Our target is a phage tail assembly chaperone from Burkholderiales, or possibly one domain of it. The site is largely helical, with hydrophobic side chains bordered by charged and polar ones, and the binder is a nanobody of 115 residues.

Here is the target: MAKLTLQPKPEFKGTVEIPSAGDGLVTIEVTFIHRTKTQLDEFIKTRTGVDDHVSFMDMVSGWDLKDKFNEDNVKLLLENYISAAQVTFQRYVALLVDGKAKN

And here is the starting nanobody: QVQLQESGGGLVQAGGSLRLSCAVSGITIRGTFLYWYRQAPGKQRELVAIIFSSDYAFYADSAKGRFTISRDNTKNTVYLQMDNLKPEDTAVYYCNAQKGPDSYWGQGTQVTVSS

In silico complex, binder last:
Amino acid sequence: MAKLTLQPKPEFKGTVEIPSAGDGLVTIEVTFIHRTKTQLDEFIKTRTGVDDHVSFMDMVSGWDLKDKFNEDNVKLLLENYISAAQVTFQRYVALLVDGKAKN
Amino acid sequence: QVQLQESGGGLVQAGGSLRLSCAVSGITIRGTFLYWYRQAPGKQRELVAIIFSSDYAFYADSAKGRFTISRDNTKNTVYLQMDNLKPEDTAVYYCNAQKGPDSYWGQGTQVTVSS
């Protein structure tokens, strides 16, 4: 019996490797919001002019950091870790499209 | 070091076709995200197409049905096939490669579509 269902879970966990000056790549675990093909195409299409923290919170609904997951703390993450938005987006698409395993 | 070099641009009449190439050296394109952008005079740079690590492709509305992004991992090259070209496609076309936190740009190739 196949394990695949036609209705995937609305969220899934994944890891993101965040570049940290002096520490290399630091891994965090986040909760990603599932998107279908049509939803992902629309998400990508509409990124022009949207702030990184808004896009981040449209992909991510939670994390394993001690800090509370909210807008202020997302802004703080992205301010202090310059590539965090870029690497999170790349990981998000890879998990949705390639089905790559969690590290 | 990493270099991206676009080629294949030029002058073409409306309705014509061009194939852009972006030769990449210094990194392998296997497993990277590859982008085509364009910038017309006086306008902001806009996304045209993305090919993801799995060869899944995204197209901006202006490119859908007319443009095709592809890659050849053995030649370390990404392509943009542009068909049914229109004057509004006139722009400098840039390739961009992203691997983790790193982002690399080419210098661009001019595409001019005459009416």

Residues are numbered sequentially along each chain, without an antibody numbering scheme. Every structure and outcome you will meet is a computational prediction, and none comes from an assay.

At the start, the binder's CDR1 sets F33 against the target's Q90 and V93. In CDR2, F52 touches I44 and V93, Y56 and F58 lie along the target helix running from K37 to K45, and S53 and S54 hydrogen-bond to D98. Framework D61 forms a salt bridge with the target's K45, while CDR3 reaches P19, Q86, V87 and Q90.

We begin with Y35I+F58I, which is predicted to weaken the association with the target. The binder's Y35 only grazes the target's F89, whereas F58 rests on D41, I44 and K45. Both rings give way to smaller, branched side chains, but the variant has no reliable placement from which to read new contacts.

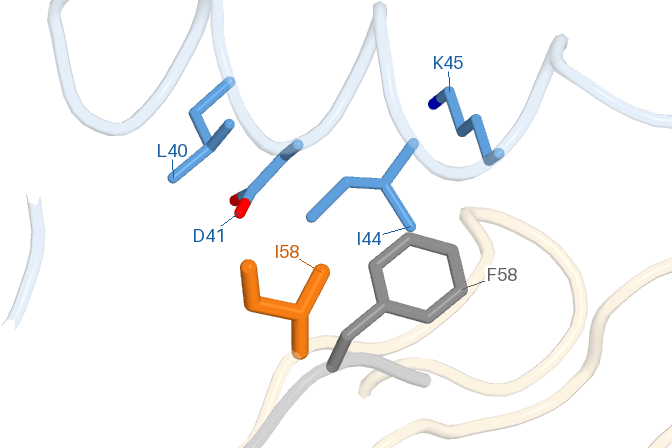
F58I beside the target's L40, D41, I44 and K45, with the old side chain gray, the new one orange and target residues blue. The close-ups each come from a single predicted structure, whose polar contacts are dashed; a bond that most other predictions lack is treated as absent in the text.

For the S53H+Y56Q variant, the modelled interface binds worse. The changes replace the serine bonded to the target's D98 and the tyrosine that touches K37 and V97 and bonds to D41. Glutamine can hydrogen-bond but lacks a broad ring, which may matter, though the new arrangement is uncertain.

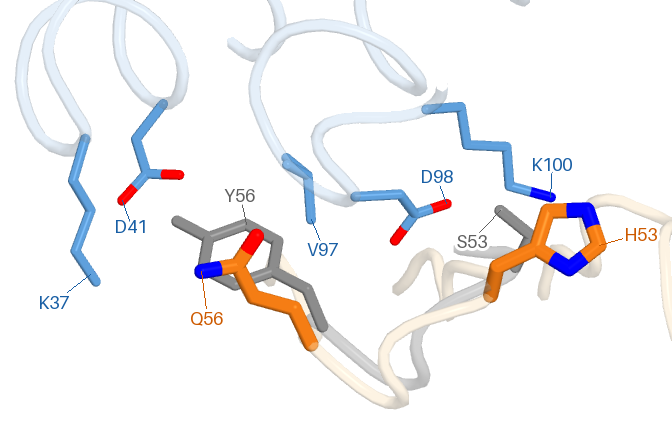
Y56Q+S53H laid onto the earlier pose, near the target's K37, D41, V97 and D98.

After F58W, the binder is expected to bind more loosely. A larger ring now replaces the one on the target's D41, I44 and K45. With no dependable model of the complex, we cannot see why it fares worse.

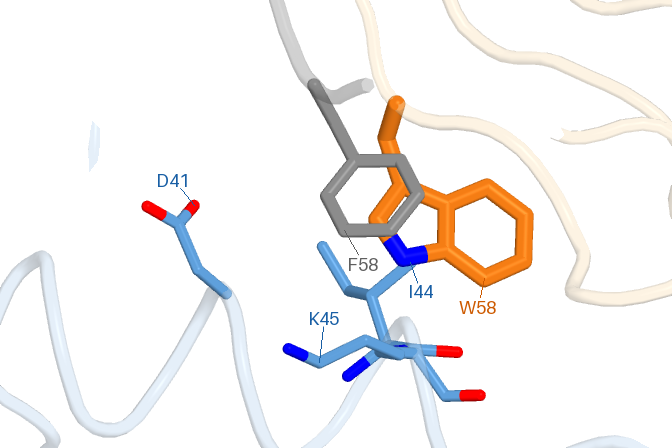
F58W with the target's D41, I44 and K45.

F33K+F58Y gives a predicted affinity that is compromised. Lysine puts a charge where the binder's F33 meets the target's Q90 and hydrophobic V93, and position 58 gains a hydroxyl. Either could be costly, and the binding geometry is unresolved.

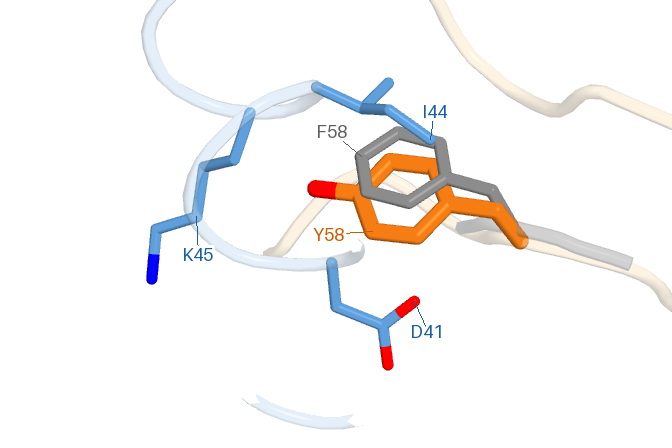
F58Y laid onto the earlier pose, by the target's D41, I44 and K45.

Modelling suggests that with S53N+Y56H the binder loses affinity. Asparagine might in principle still bond to the target's D98, and histidine keeps a ring near K37, D41 and V97, though a shorter, more polar one. No trustworthy pose shows whether either does so.

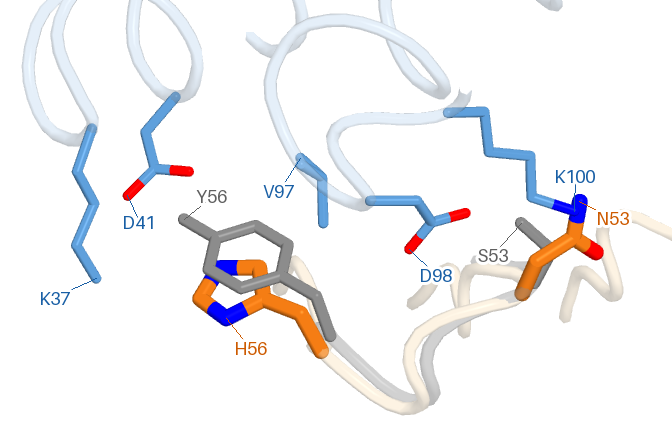
Y56H+S53N laid onto the earlier pose, near the target's K37, D41, V97 and D98.

Relative to the best design so far, still our starting one, Y35F+F58W weakens the predicted association. Position 35, at the edge of the target's F89, loses its hydroxyl, and this does not rescue the tryptophan at 58. Again the placement is unclear.

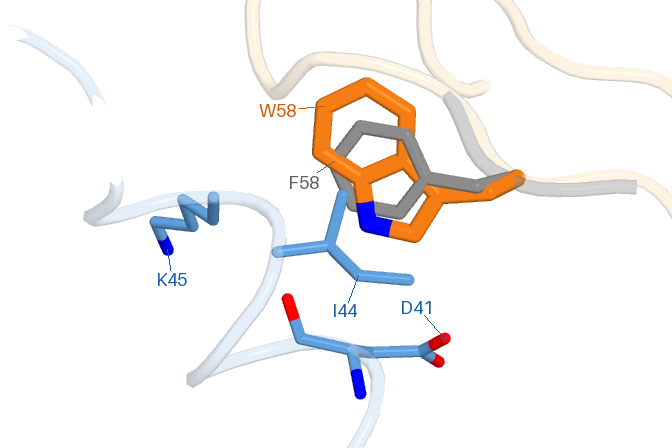
F58W laid onto the earlier pose, against the target's D41, I44 and K45.

With F52Y, the interface is computed to bind worse. The binder's F52 sits on the target's I44 and V93, so a hydroxyl might be awkward there, but the variant yields no convincing complex to test that idea.

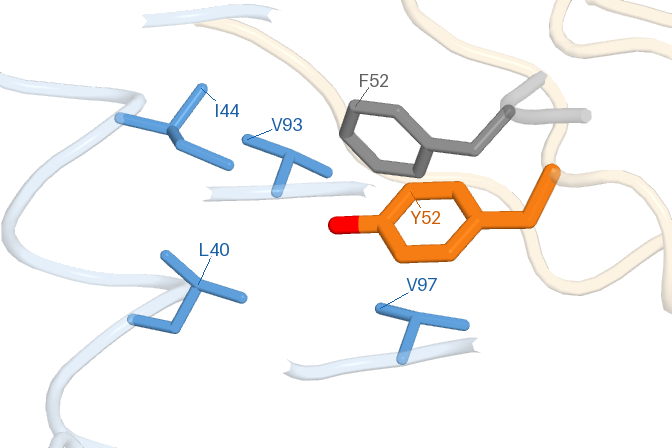
F52Y among the target's L40, I44, V93 and V97.

After D55S+S103N, the binder is predicted to bind much tighter, and this becomes the best design so far. The binder's D55 has no steady contact, and S55 merely brushes the target's V97; position 103 skims Q86 before and after. Elsewhere, the binder's F52 gains the target's F89 and Y56 gains L40, while P101 loses its backbone bond to Q86. Removing a negative charge may suit a site carrying D41 and D98, but the changes come together, and their own contacts explain little.

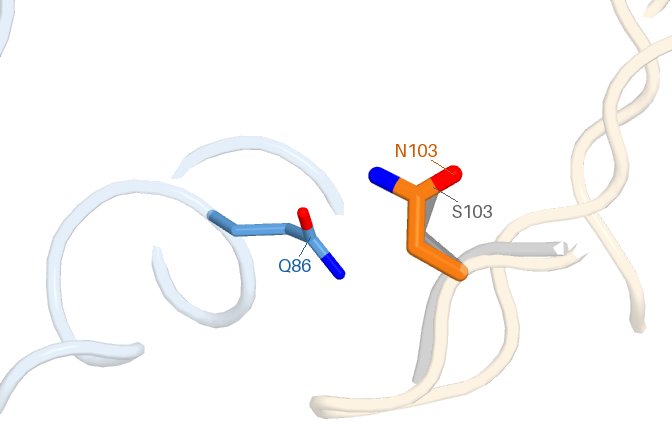
S103N beside the target's Q86.

Introduced into that new design, F58Y+G100S gives a predicted affinity that is severely compromised. Y58 keeps the target's I44 and K45 but loses D41. The binder's G100 bonds through its backbone to Q86 and Q90, whereas serine touches and bonds to S83 and Q86. The binder's P101 also leaves the target's P19, so perhaps CDR3 shifts, and new hydrogen bonds need not mean a better fit.

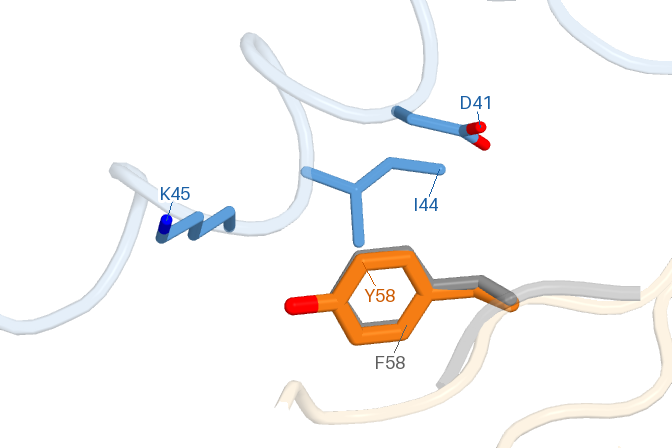
F58Y with the target's D41, I44 and K45.

Modelling suggests that F33Y+Y35L costs the binder affinity. Y33 keeps the target's Q90 and V93 and adds a hydrogen bond to the Q90 backbone, while L35 gives up the faint touch on F89. These contacts do not account for the loss.

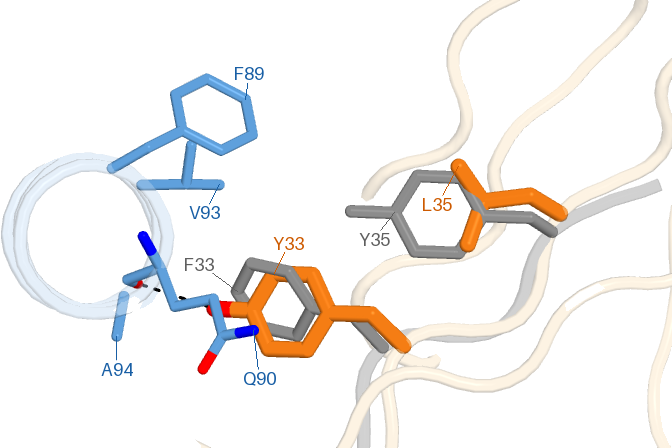
F33Y+Y35L near the target's F89, Q90, V93 and A94.

F33V+F58N weakens the computed association. Valine still reaches the target's Q90 but no longer V93. Asparagine bonds to the side chain and backbone of D41 and touches I44, yet loses K45. My inference is that polar bonds do not repay the surface these rings covered.

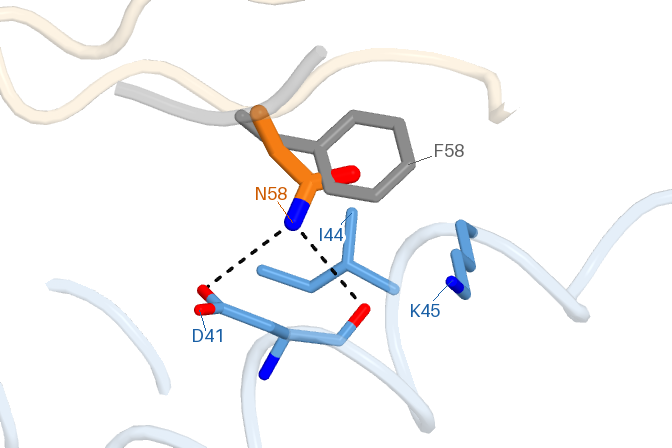
F58N with the target's D41, I44 and K45.

Now F52Y again, this time alongside S55 and N103. The interface is predicted to bind better, and we carry the change forward. Phenylalanine contacts the target's I44, F89 and V93; tyrosine lies along V93, A94 and V97 and reaches D98, where it forms a hydrogen bond. The binder's I50 and Y56 take up I44. The hydroxyl thus finds a partner while the ring keeps hydrophobic company, which plausibly explains the gain. Notice that the same change has opposite outcomes in different backgrounds.

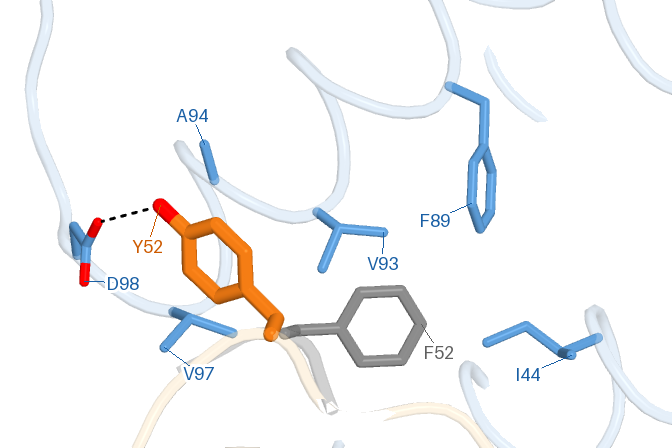
F52Y with the target's I44, F89, V93, A94, V97 and D98.

After A57T+F58W, the binder is expected to bind tighter, giving a new best design so far. Position 57 stays marginal, brushing the target's K37 and no longer D41. W58 keeps D41, I44 and K45 and adds a bond to the D41 backbone, presumably through its ring NH. That is appealing chemistry, but tryptophan fared worse in the starting design, so the gain may depend on T57 or the earlier changes.

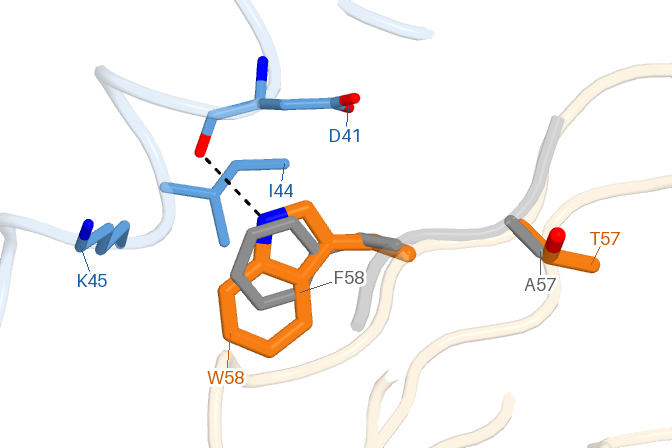
F58W+A57T beside the target's D41, I44 and K45.

G31Y+Q98T gives a modelled affinity that is badly compromised. A bulky ring replaces a glycine that just reaches the target's N103, and the binder's Q98, resting on the target's Q86, is shortened. Crowding or lost reach could be responsible, but no reliable pose emerges.

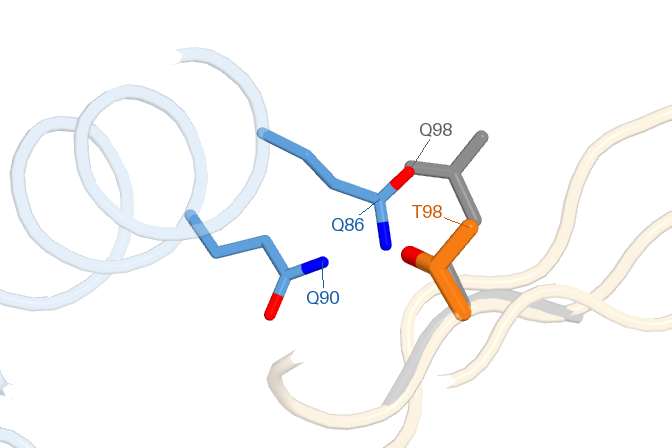
Q98T laid onto the earlier pose, near the target's Q86 and Q90.

Modelling suggests that upon G100H the binder loses a great deal of affinity. The glycine's backbone bonds to the target's Q86 and Q90 vanish, and histidine instead touches P19 and L25. The binder's P101 loses P19 and V87, and D102 loses its backbone bond to Q86. Together with the serine variant, this suggests that the loop fits best with no side chain here.

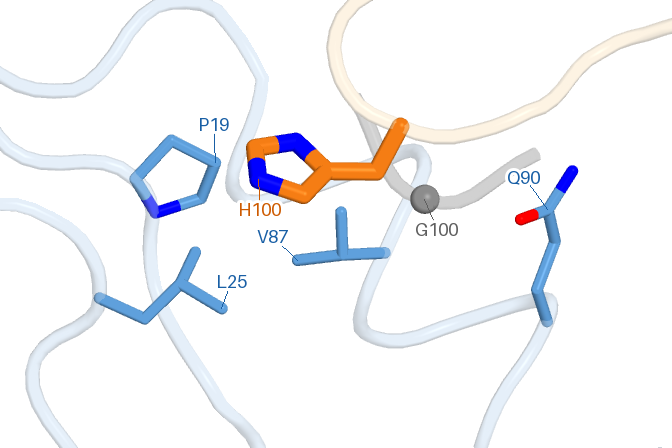
G100H among the target's P19, L25, V87 and Q90.

Relative to the best design so far, Y56K greatly weakens the predicted association. By now the binder's Y56 covers the target's L40, I44, V93 and V97 and bonds to D41. Lysine could pair with that aspartate, but, like glutamine and histidine, it is probably a poor substitute on the hydrophobic patch. Its actual placement is uncertain.

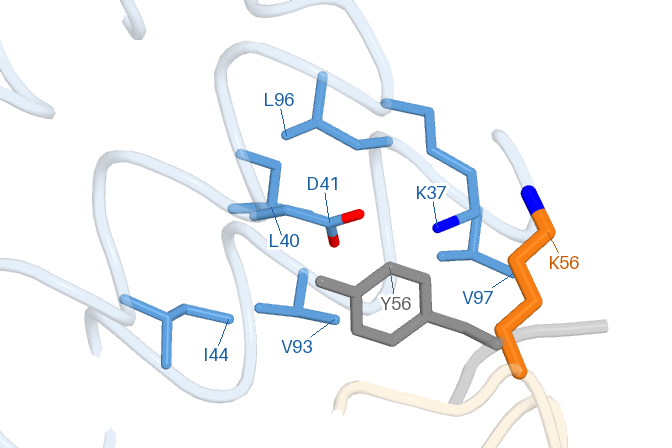
Y56K laid onto the earlier pose, near the target's L40, D41, I44, V93 and V97.

For F33H+P101E, the computed interface binds far worse. The ring on the target's Q90 and V93 becomes more polar, and the rigid proline on P19 and V87 becomes flexible and charged. Both seem ill suited to nonpolar partners, though we lack a credible pose and cannot divide the blame.

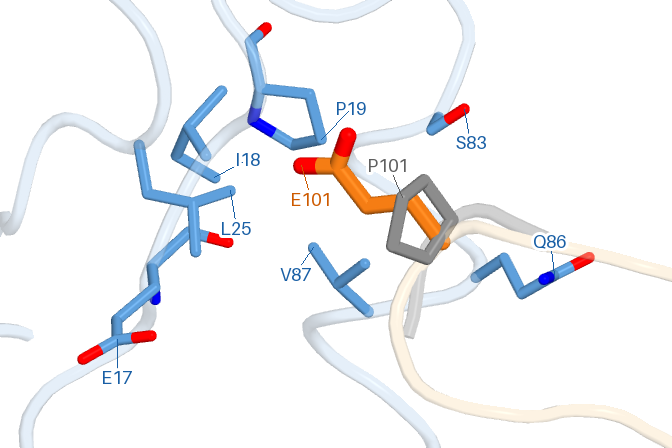
P101E laid onto the earlier pose, near the target's P19, S83, Q86 and V87.

After Y35E, the binder is predicted to bind about as before, and the change is not kept. The slight contact with the target's F89 disappears; elsewhere the binder's L47 gains T48 and Y52 loses V93. Tolerating such a different side chain suggests that position 35 contributes little.

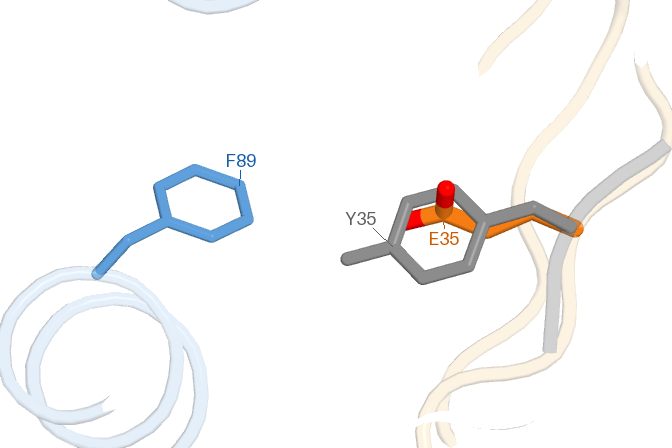
Y35E near the target's F89.

The best design overall therefore carries F52Y+D55S+A57T+F58W+S103N. It is predicted to bind far better than the start, with a confidently modelled interface.

Here is its sequence: QVQLQESGGGLVQAGGSLRLSCAVSGITIRGTFLYWYRQAPGKQRELVAIIYSSSYTWYADSAKGRFTISRDNTKNTVYLQMDNLKPEDTAVYYCNAQKGPDNYWGQGTQVTVSS

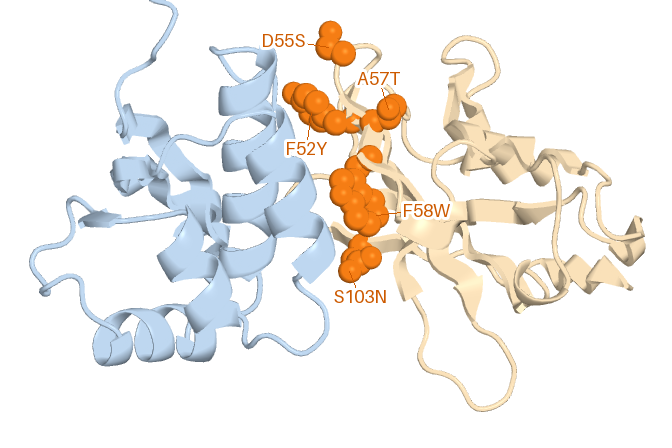
The final complex, with the target pale blue, the binder pale orange and the side chains that differ from the start as orange spheres.

So what does this target want? The predictions favor aromatic rings over its helical surface, with hydrogen-bonding groups reaching the acidic borders. That means binder Y52 along the target's V93, A94 and V97, bonding to D98; Y56 across L40, I44, V93 and V97, bonding to D41; and W58 on D41, I44 and K45. Y52 and W58 are favored only in the company of S55 and N103, with T57 also accompanying W58.

Around these, the favored design keeps binder F33 on the target's Q90 and V93, I50 on I44, and acidic D61 paired with K45. In CDR3, it keeps G100 for backbone bonds to Q86 and Q90, P101 against P19 and V87, and Q98, D102 and N103 around Q86.

The predictions argue against adding a side chain at binder position 100 or putting lysine at 56. Less directly, because the changes come in pairs, they discourage smaller or more polar replacements for the rings at 33, 56 and 58, and any hydrogen bond bought by giving up close hydrophobic contact.